# Minibinder mutations against the toxin RelE

The target is the bacterial addiction module toxin RelE.

Target sequence: MLKIEKGTKYAVVYTKAFLRDFRRLDKSDRYDLQKLHTIIQQLADGEILDASPRHHRLHGDMQGFFECHIQGDWLLVYERREKELILVAQRTGTHSALFG

Starting binder: QFVEELDDFRLVVVFGELPDGKEIVYVFVAPGPDGPEGDDDDVVAEYPPDDVPEYRERARRYARRKAEERRRRQ

In silico complex, binder last:
């Protein structure tokens, strides 16, 4: 399900927290996980998803991370490490689940 | 399964098999000397075996930099 095509600009890794978030969303069966996969693939290819998205730096425990919308209030929190060429999928879920 | 211990992190390579019979490699990184037990920010990746050399090197660089960042925070 989370397989990324070979040859992307960034190698994709997933935190343990992200995997727990993903399993929670998968079990709820209310989320189209293909949309999440598509966004991760685009980021791994080096795409900038939107000039105006909530593509901003987070603070506190999430300092240095960015977020983008998958759909509605469903977010992906990620970090793109340019020197290592690694995309880190940090967290995913609703704004209240991640920040509330 | 292969385990590489570096100064202040562990890099673990585990071979697995997908339901369709294809082989996959899991690379687990436990950054920092205080986090080998499974911090939430430890990372895992899933890659086909023929991608492992490239991915392993990137994961090693990530782990090293992550460990350096943790030392600077302390």
């Amino acid at each position: 399900m989370l397989k990324i095509e070979k040859g992307t600009k960034y190698a994709v890794v997933y935190t343990k927290a992200f995997l727990r978030d993903f399993r929670r969303l998968d079990k709820s069966d209310r989320y189209d996980l293909q949309k999440l996969h598509t966004i991760i693939q685009q980021l791994a290819d080096g795409e900038i998803l939107d000039a105006s998205p909530r593509h901003h730096r987070l603070h506190g425990d999430m300092q240095g991370f960015f977020e983008c919308h998958i759909q509605g209030d469903w977010l992906l929190v990620y970090e793109r490490r340019e020197k290592e060429l690694i995309l880190v999928a940090q967290r995913t879920g609703t704004h209240s689940a991640l920040f509330g | 399964q292969f385990v590489e211990e570096l100064d202040d992190f562990r890099l673990v390579v585990v071979f697995g098999e997908l339901p369709d019979g294809k082989e996959i490699v899991y690379v687990f990184v436990a950054p920092g000397p205080d986090g080998p037990e499974g911090d939430d920010d430890d990372v895992v990746a899933e890659y086909p075996p023929d991608d492992v050399p490239e991915y392993r090197e990137r994961a090693r660089r990530y782990a090293r930099r992550k460990a350096e960042e943790r030392r600077r925070r302390q």

All structures and effects on binding described here come from computation, not from experiment.

## Trial 1

Q: What does Asp50→Glu/Asp51→Glu/Arg65→Glu do in the binder's helix?

A: The calculation disfavors it and cannot place the binder reliably. Originally, Asp50 forms a salt bridge with target Lys6, Asp51 rests against that lysine, and Arg65 pairs with target Glu84. Reversing the charge at 65 may repel Glu84, but no mutation is tested alone here.

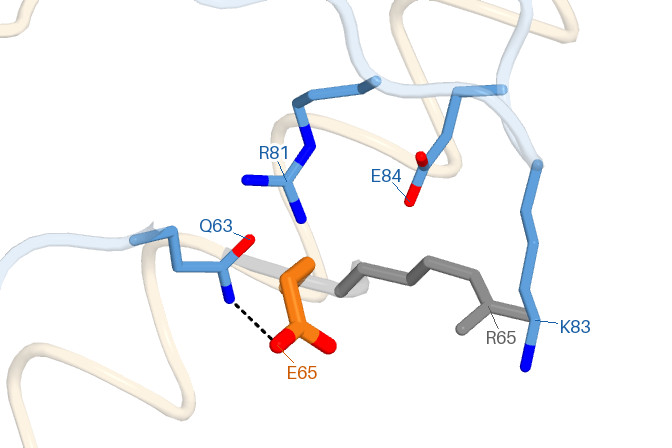
Arg65→Glu near target Arg81, Lys83 and Glu84, with the old side chain gray, the new one orange and target residues blue. These views use one predicted model apiece and draw its polar contacts as dashes; the text goes by what most predictions agree on, which may be fewer bonds.

## Trial 2

Q: How does the binder's loop mutation Asp39→Glu fare?

A: It is a predicted loss, with an uncertain binding mode. Asp39 only grazes target Lys16, and glutamate keeps its charge, so the contacts offer no explanation.

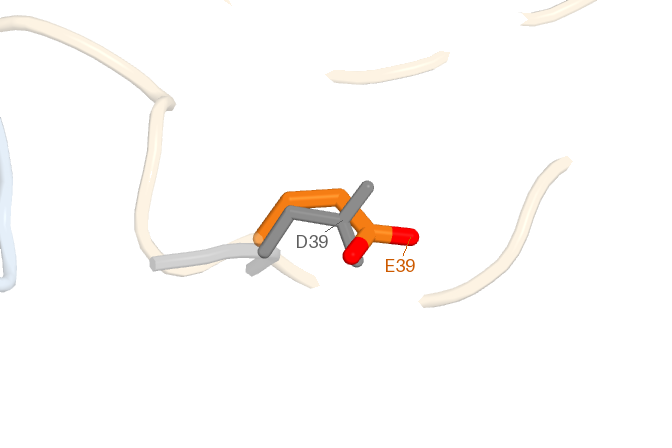
Asp39→Glu, with no target residue close enough to be drawn.

## Trial 3

Q: What follows from Asp42→Ile/Tyr47→Gln?

A: The pair is predicted to be deleterious and yields no dependable complex. The binder's loop residue Asp42 makes a backbone hydrogen bond with target Lys16, while Tyr47, on strand 4, lies against target Ala11. A branched side chain could distort the loop, or the aromatic ring could be missed.

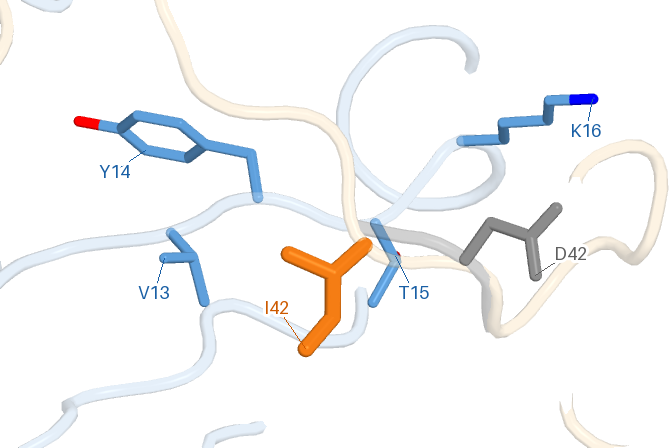
Asp42→Ile beside target Val13, Tyr14, Thr15 and Lys16.

## Trial 4

Q: What happens with Asp51→Pro in the binder's helix?

A: A loss is predicted, and the binder's placement becomes doubtful. Proline removes an acid that lies against target Lys6 and also restricts the backbone. Either could matter.

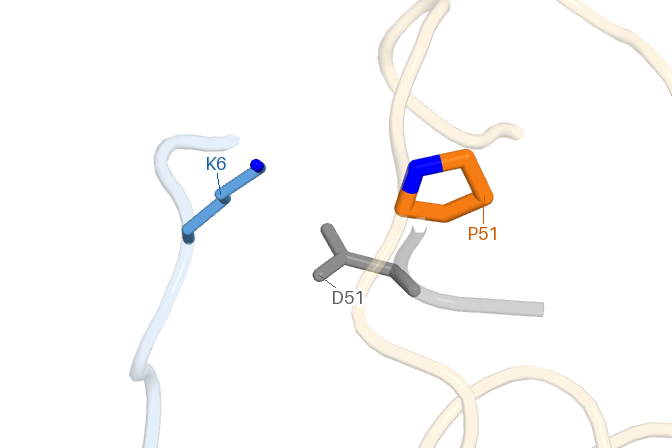
Asp51→Pro near target Lys6.

## Trial 5

Q: What is the effect of Phe28→Val/Tyr55→Val/Ala59→Ile?

A: The calculation favors this set, which becomes the running best. In the binder's helix, Ala59 only brushed target Ile86, whereas Ile59 reaches target Val13. Val55 keeps the tyrosine's contact with target Ala11, and position 28, on strand 3, has no lasting target contact either way.

A better fit between nonpolar side chains may outweigh the accompanying loss of Asp50's salt bridge to target Lys6, though the credit cannot be divided among the mutations.

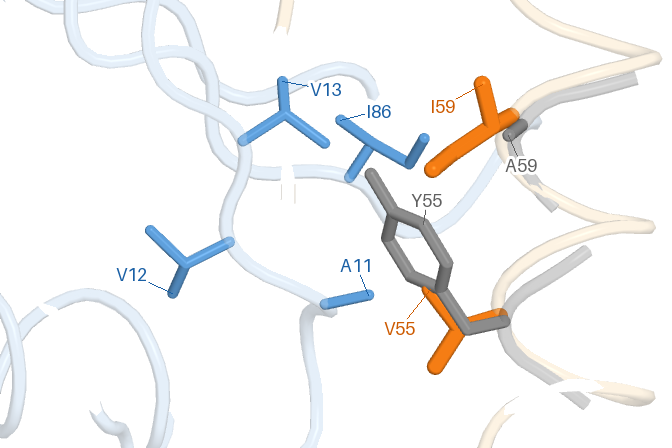
Tyr55→Val and Ala59→Ile facing target Ala11, Val12, Val13 and Ile86.

## Trial 6

Q: How does Asp40→Ala/Glu57→Arg compare with the running best?

A: It is a predicted loss. The binder's loop residue Asp40 makes backbone hydrogen bonds with target Lys16 and Ala17 and a salt bridge with target Arg20; alanine keeps none of them. Helix position 57 makes no consistent contact before or after. Losing the loop's anchor probably costs more than is gained from a new hydrogen bond between binder Arg61 and the backbone of target Lys83.

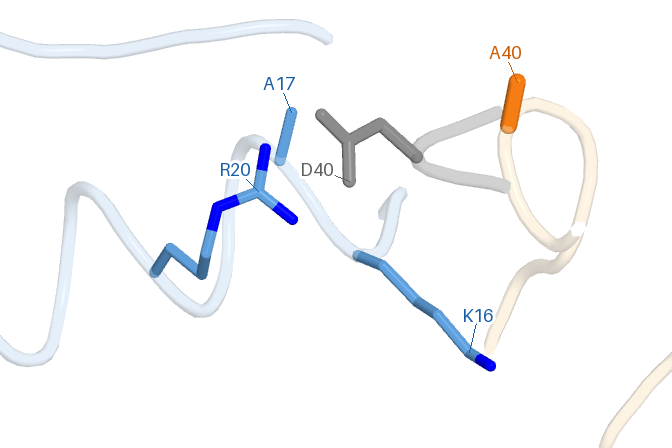
Asp40→Ala near target Lys16, Ala17 and Arg20.

## Trial 7

Q: What does Asp50→Tyr/Val55→Lys/Tyr62→Met do in the binder's helix?

A: It is disfavored by the calculation, which settles on no trustworthy arrangement. Asp50 by now only skims target Lys6, but Val55 meets target Ala11, and Tyr62 lies across target Arg81, Glu84 and Val88. Placing a charge at a nonpolar contact and removing a broad ring are both plausible costs.

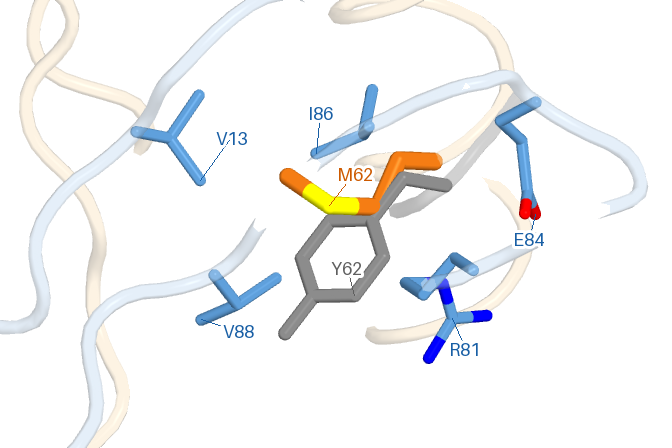
Tyr62→Met among target Val13, Arg81, Glu84, Ile86 and Val88.

## Trial 8

Q: How does Glu46→Gln, on the binder's strand 4, fare?

A: It brings a large predicted gain and joins the running best. Glu46 has only a glancing contact with target Leu2, and Gln46 an equally faint one with target Lys3. Removing the charge may suit this acid-rich stretch of the binder, but the contacts do not explain the gain.

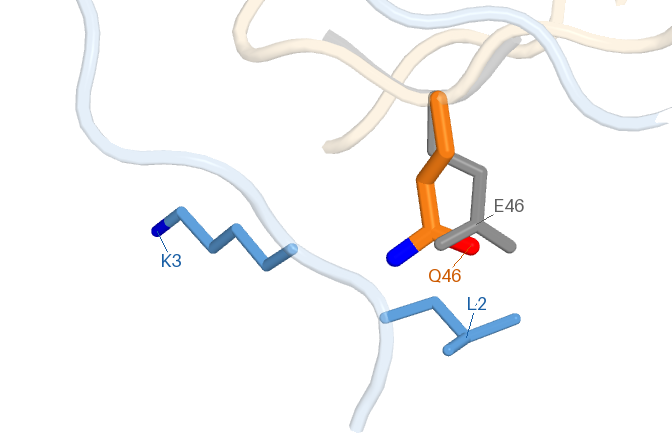
Glu46→Gln near target Leu2 and Lys3.

## Trial 9

Q: What comes of Arg65→Ala in the binder's helix?

A: This is predicted to be strongly deleterious. Arg65 leans on target Lys83 and forms a salt bridge with target Glu84, whereas alanine hardly reaches target Arg81 and Glu84. The arginine's charge pairing and reach apparently outweigh any repulsion from the nearby Arg81 and Lys83.

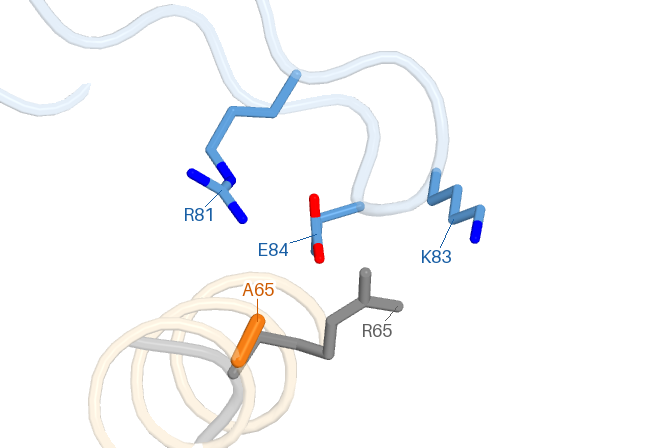
Arg65→Ala opposite target Arg81, Lys83 and Glu84.

## Trial 10

Q: What is the result of Asp40→Ser/Tyr47→Glu?

A: The calculation strongly disfavors it and leaves the binding mode unresolved. Serine lacks the charge that pairs binder Asp40 with target Arg20. Glutamate replaces a ring that contacts target Ala11, at a position that now also hydrogen-bonds to the backbone of target Val12. Either change could be responsible.

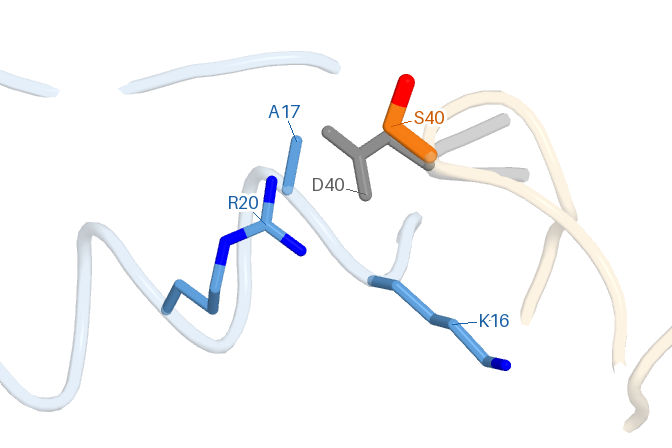
Asp40→Ser near target Lys16, Ala17 and Arg20.

## Trial 11

Q: What does the binder's helix mutation Asp51→Glu do on its own?

A: It gives a predicted loss. Both acids rest against target Lys6, so the contacts do not show why. Since proline also fared worse, aspartate's particular size and shape may suit this site.

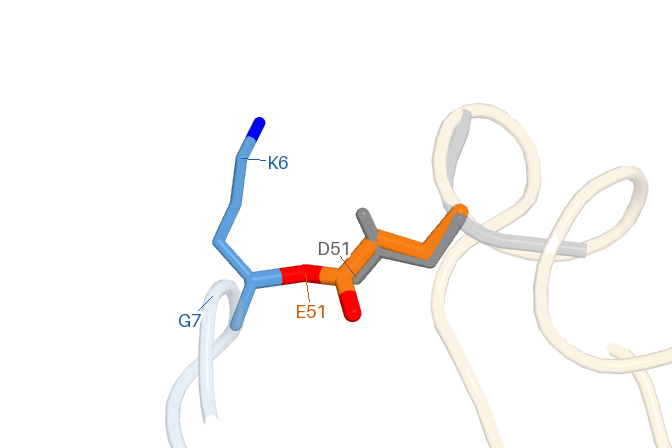
Asp51→Glu near target Lys6 and Gly7.

## Trial 12

Q: How does Pro48→Leu/Glu69→Gln fare?

A: A large loss is predicted. In the binder's loop, Leu48 gains only fleeting contact with target Ile4 and Lys6, where proline had no stable contact. In the helix, Gln69 loses glutamate's salt bridge with target Arg81, and Tyr62 parts from target Glu84. The missing charge pair is a likely cause, though proline's rigidity may also matter.

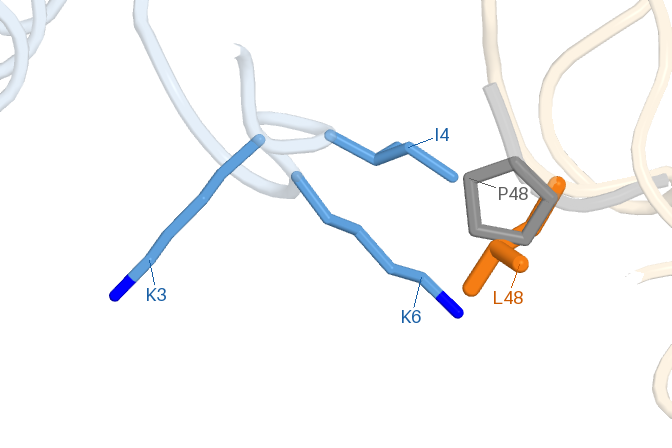
Pro48→Leu near target Lys3, Ile4 and Lys6.

## Trial 13

Q: What follows from Asp39→Glu/Tyr47→Phe/Arg58→Phe?

A: The set is strongly disfavored by the calculation, and its modelled placement is unreliable. The binder's helix residue Arg58 hydrogen-bonds to the backbones of target Lys9 and Leu85 and lies against target Leu85 and Ile86. Phenylalanine's side chain cannot donate hydrogen bonds, either there or in place of Tyr47. The mutation at the peripheral Asp39, already unfavorable alone, may contribute too.

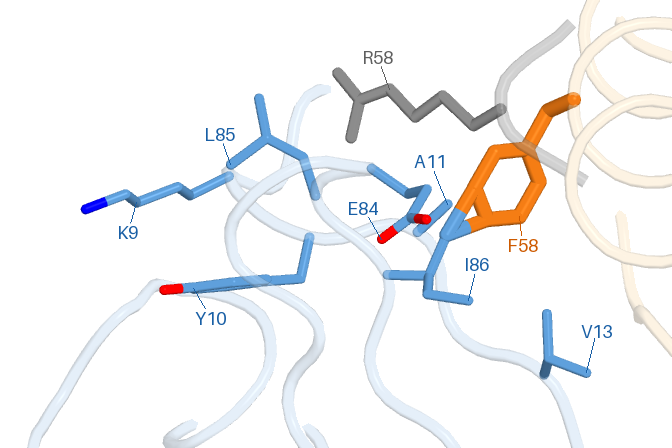
Arg58→Phe among target Lys9, Ala11, Leu85 and Ile86.

## Trial 14

Q: What is the effect of Tyr47→Phe/Arg58→Lys?

A: It is a large predicted loss. Binder Phe47 loses the tyrosine's contacts with target Ala11 and Val12. Lys58 touches target Ala11, Leu85 and Ile86 and still bonds to the backbone of target Lys9, but no longer to that of Leu85. Tyrosine's hydroxyl and arginine's forked tip may each supply bonding that these close relatives cannot.

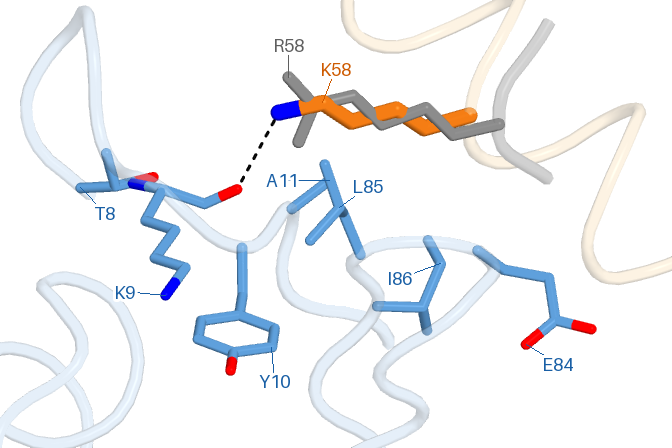
Arg58→Lys among target Lys9, Ala11, Leu85 and Ile86.

## Trial 15

Q: What happens with Ala45→Val/Arg58→Ile?

A: The pair is predicted to be highly deleterious, and no credible complex emerges. Ala45, on the binder's strand 4, lightly touches target Val12 and Val13, where valine might crowd. Isoleucine cannot reproduce Arg58's hydrogen bonds to the target backbone. Incomplete bonding would fit every replacement at 58, although none is tested alone.

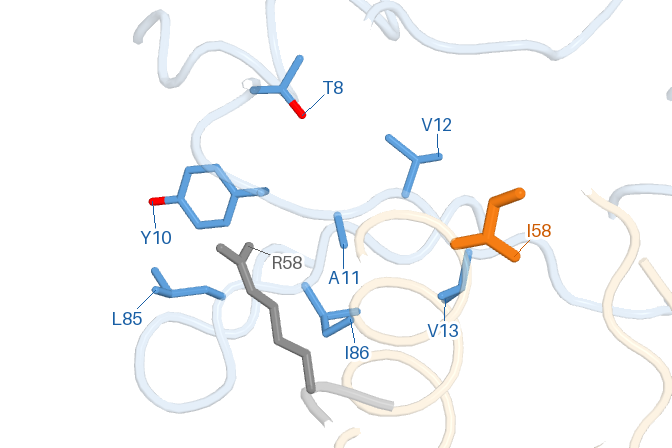
Arg58→Ile, laid onto the earlier design's pose, near target Ala11, Val13, Leu85 and Ile86.

## Trial 16

Q: How does Val43→Leu/Lys66→Arg compare with the running best?

A: It is predicted to be beneficial, and both mutations are carried forward. On the binder's strand 4, Leu43 keeps valine's contacts with target Val13 and Thr15 but not Tyr14. In the helix, Lys66 sat near the like charge of target Arg81, while Arg66 has no persistent target contact.

Elsewhere, binder Tyr62 gains a hydrogen bond to target Glu79, and binder Arg73 meets target Asp61. Reduced repulsion and a better-seated helix could explain the gain, which cannot be assigned to either mutation.

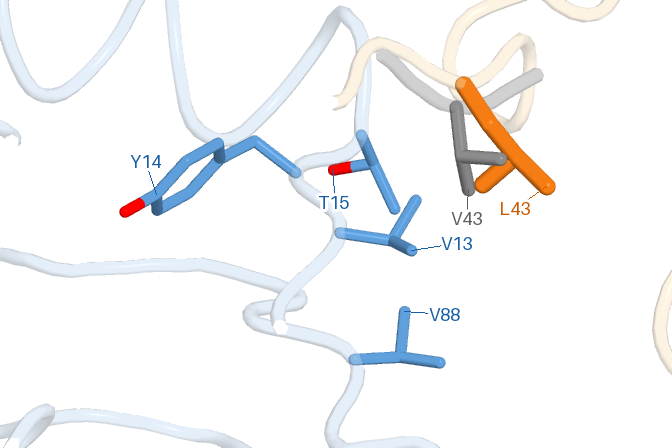
Val43→Leu beside target Val13, Tyr14, Thr15 and Val88.

## Trial 17

Q: What does the binder's loop mutation Asp39→Glu do in this background?

A: The calculation strongly disfavors it. Both side chains merely graze target Lys16, so the contacts leave the loss unexplained. As in trial 2, keeping the charge does not make the mutation harmless.

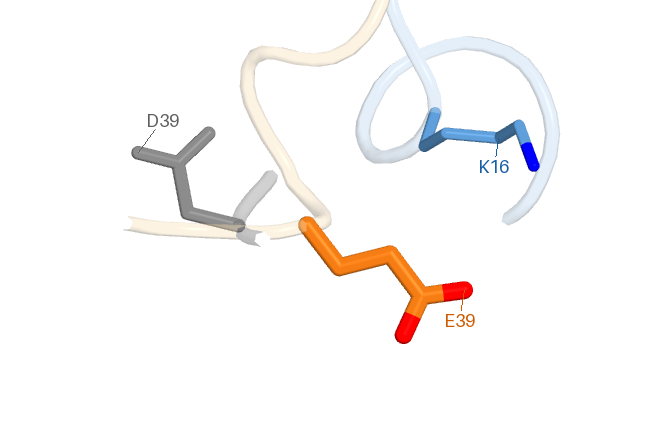
Asp39→Glu near target Lys16.

## What the predictions favor against RelE

The best design overall comes from trial 16. It carries Phe28→Val/Val43→Leu/Glu46→Gln/Tyr55→Val/Ala59→Ile/Lys66→Arg, a large predicted gain over the start, and its interface is modelled with confidence.

Final binder: QFVEELDDFRLVVVFGELPDGKEIVYVVVAPGPDGPEGDDDDLVAQYPPDDVPEVRERIRRYARRRAEERRRRQ

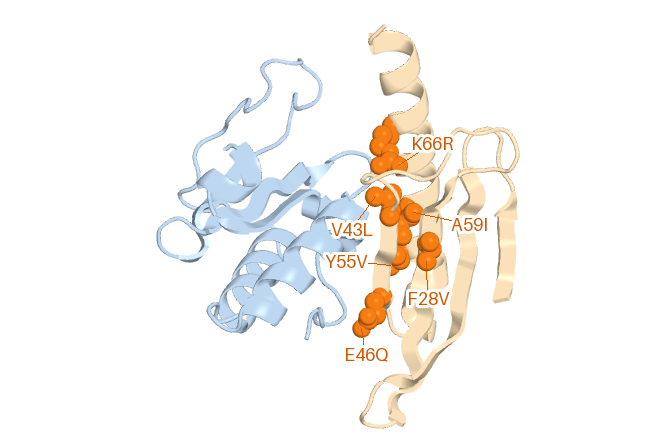
The final complex, with the target pale blue, the binder pale orange and side chains that differ from the start as orange spheres.

The predictions favor a binder strand running along the target's Ala11 to Thr15 strand, with binder Val44 making backbone hydrogen bonding to target Tyr14. Nonpolar binder side chains cover this surface: Leu43, Ala45 and Ile59 at target Val13, and Val55 at target Ala11. Neutral glutamine is strongly preferred to glutamate at binder position 46.

Around this core, the favored designs bond to the target's backbone, through binder Asp40 and Asp42 at Lys16, Tyr47 at Val12, and Arg58 at Lys9 and Leu85. Binder Tyr62 lays its ring over target Ile86 and Val88 and bonds to target Glu79. Complementary charges line the edges: binder Asp40 with target Arg20, Arg65 with target Glu84, Glu69 with target Arg81, and Arg73 with target Asp61.

The predictions argue against shortening binder Arg65, lengthening Asp39 or Asp51, and putting proline at 51. Replacing binder Asp40, Tyr47, Arg58, Tyr62 or Glu69 also looks costly, although that evidence comes only from combined mutations.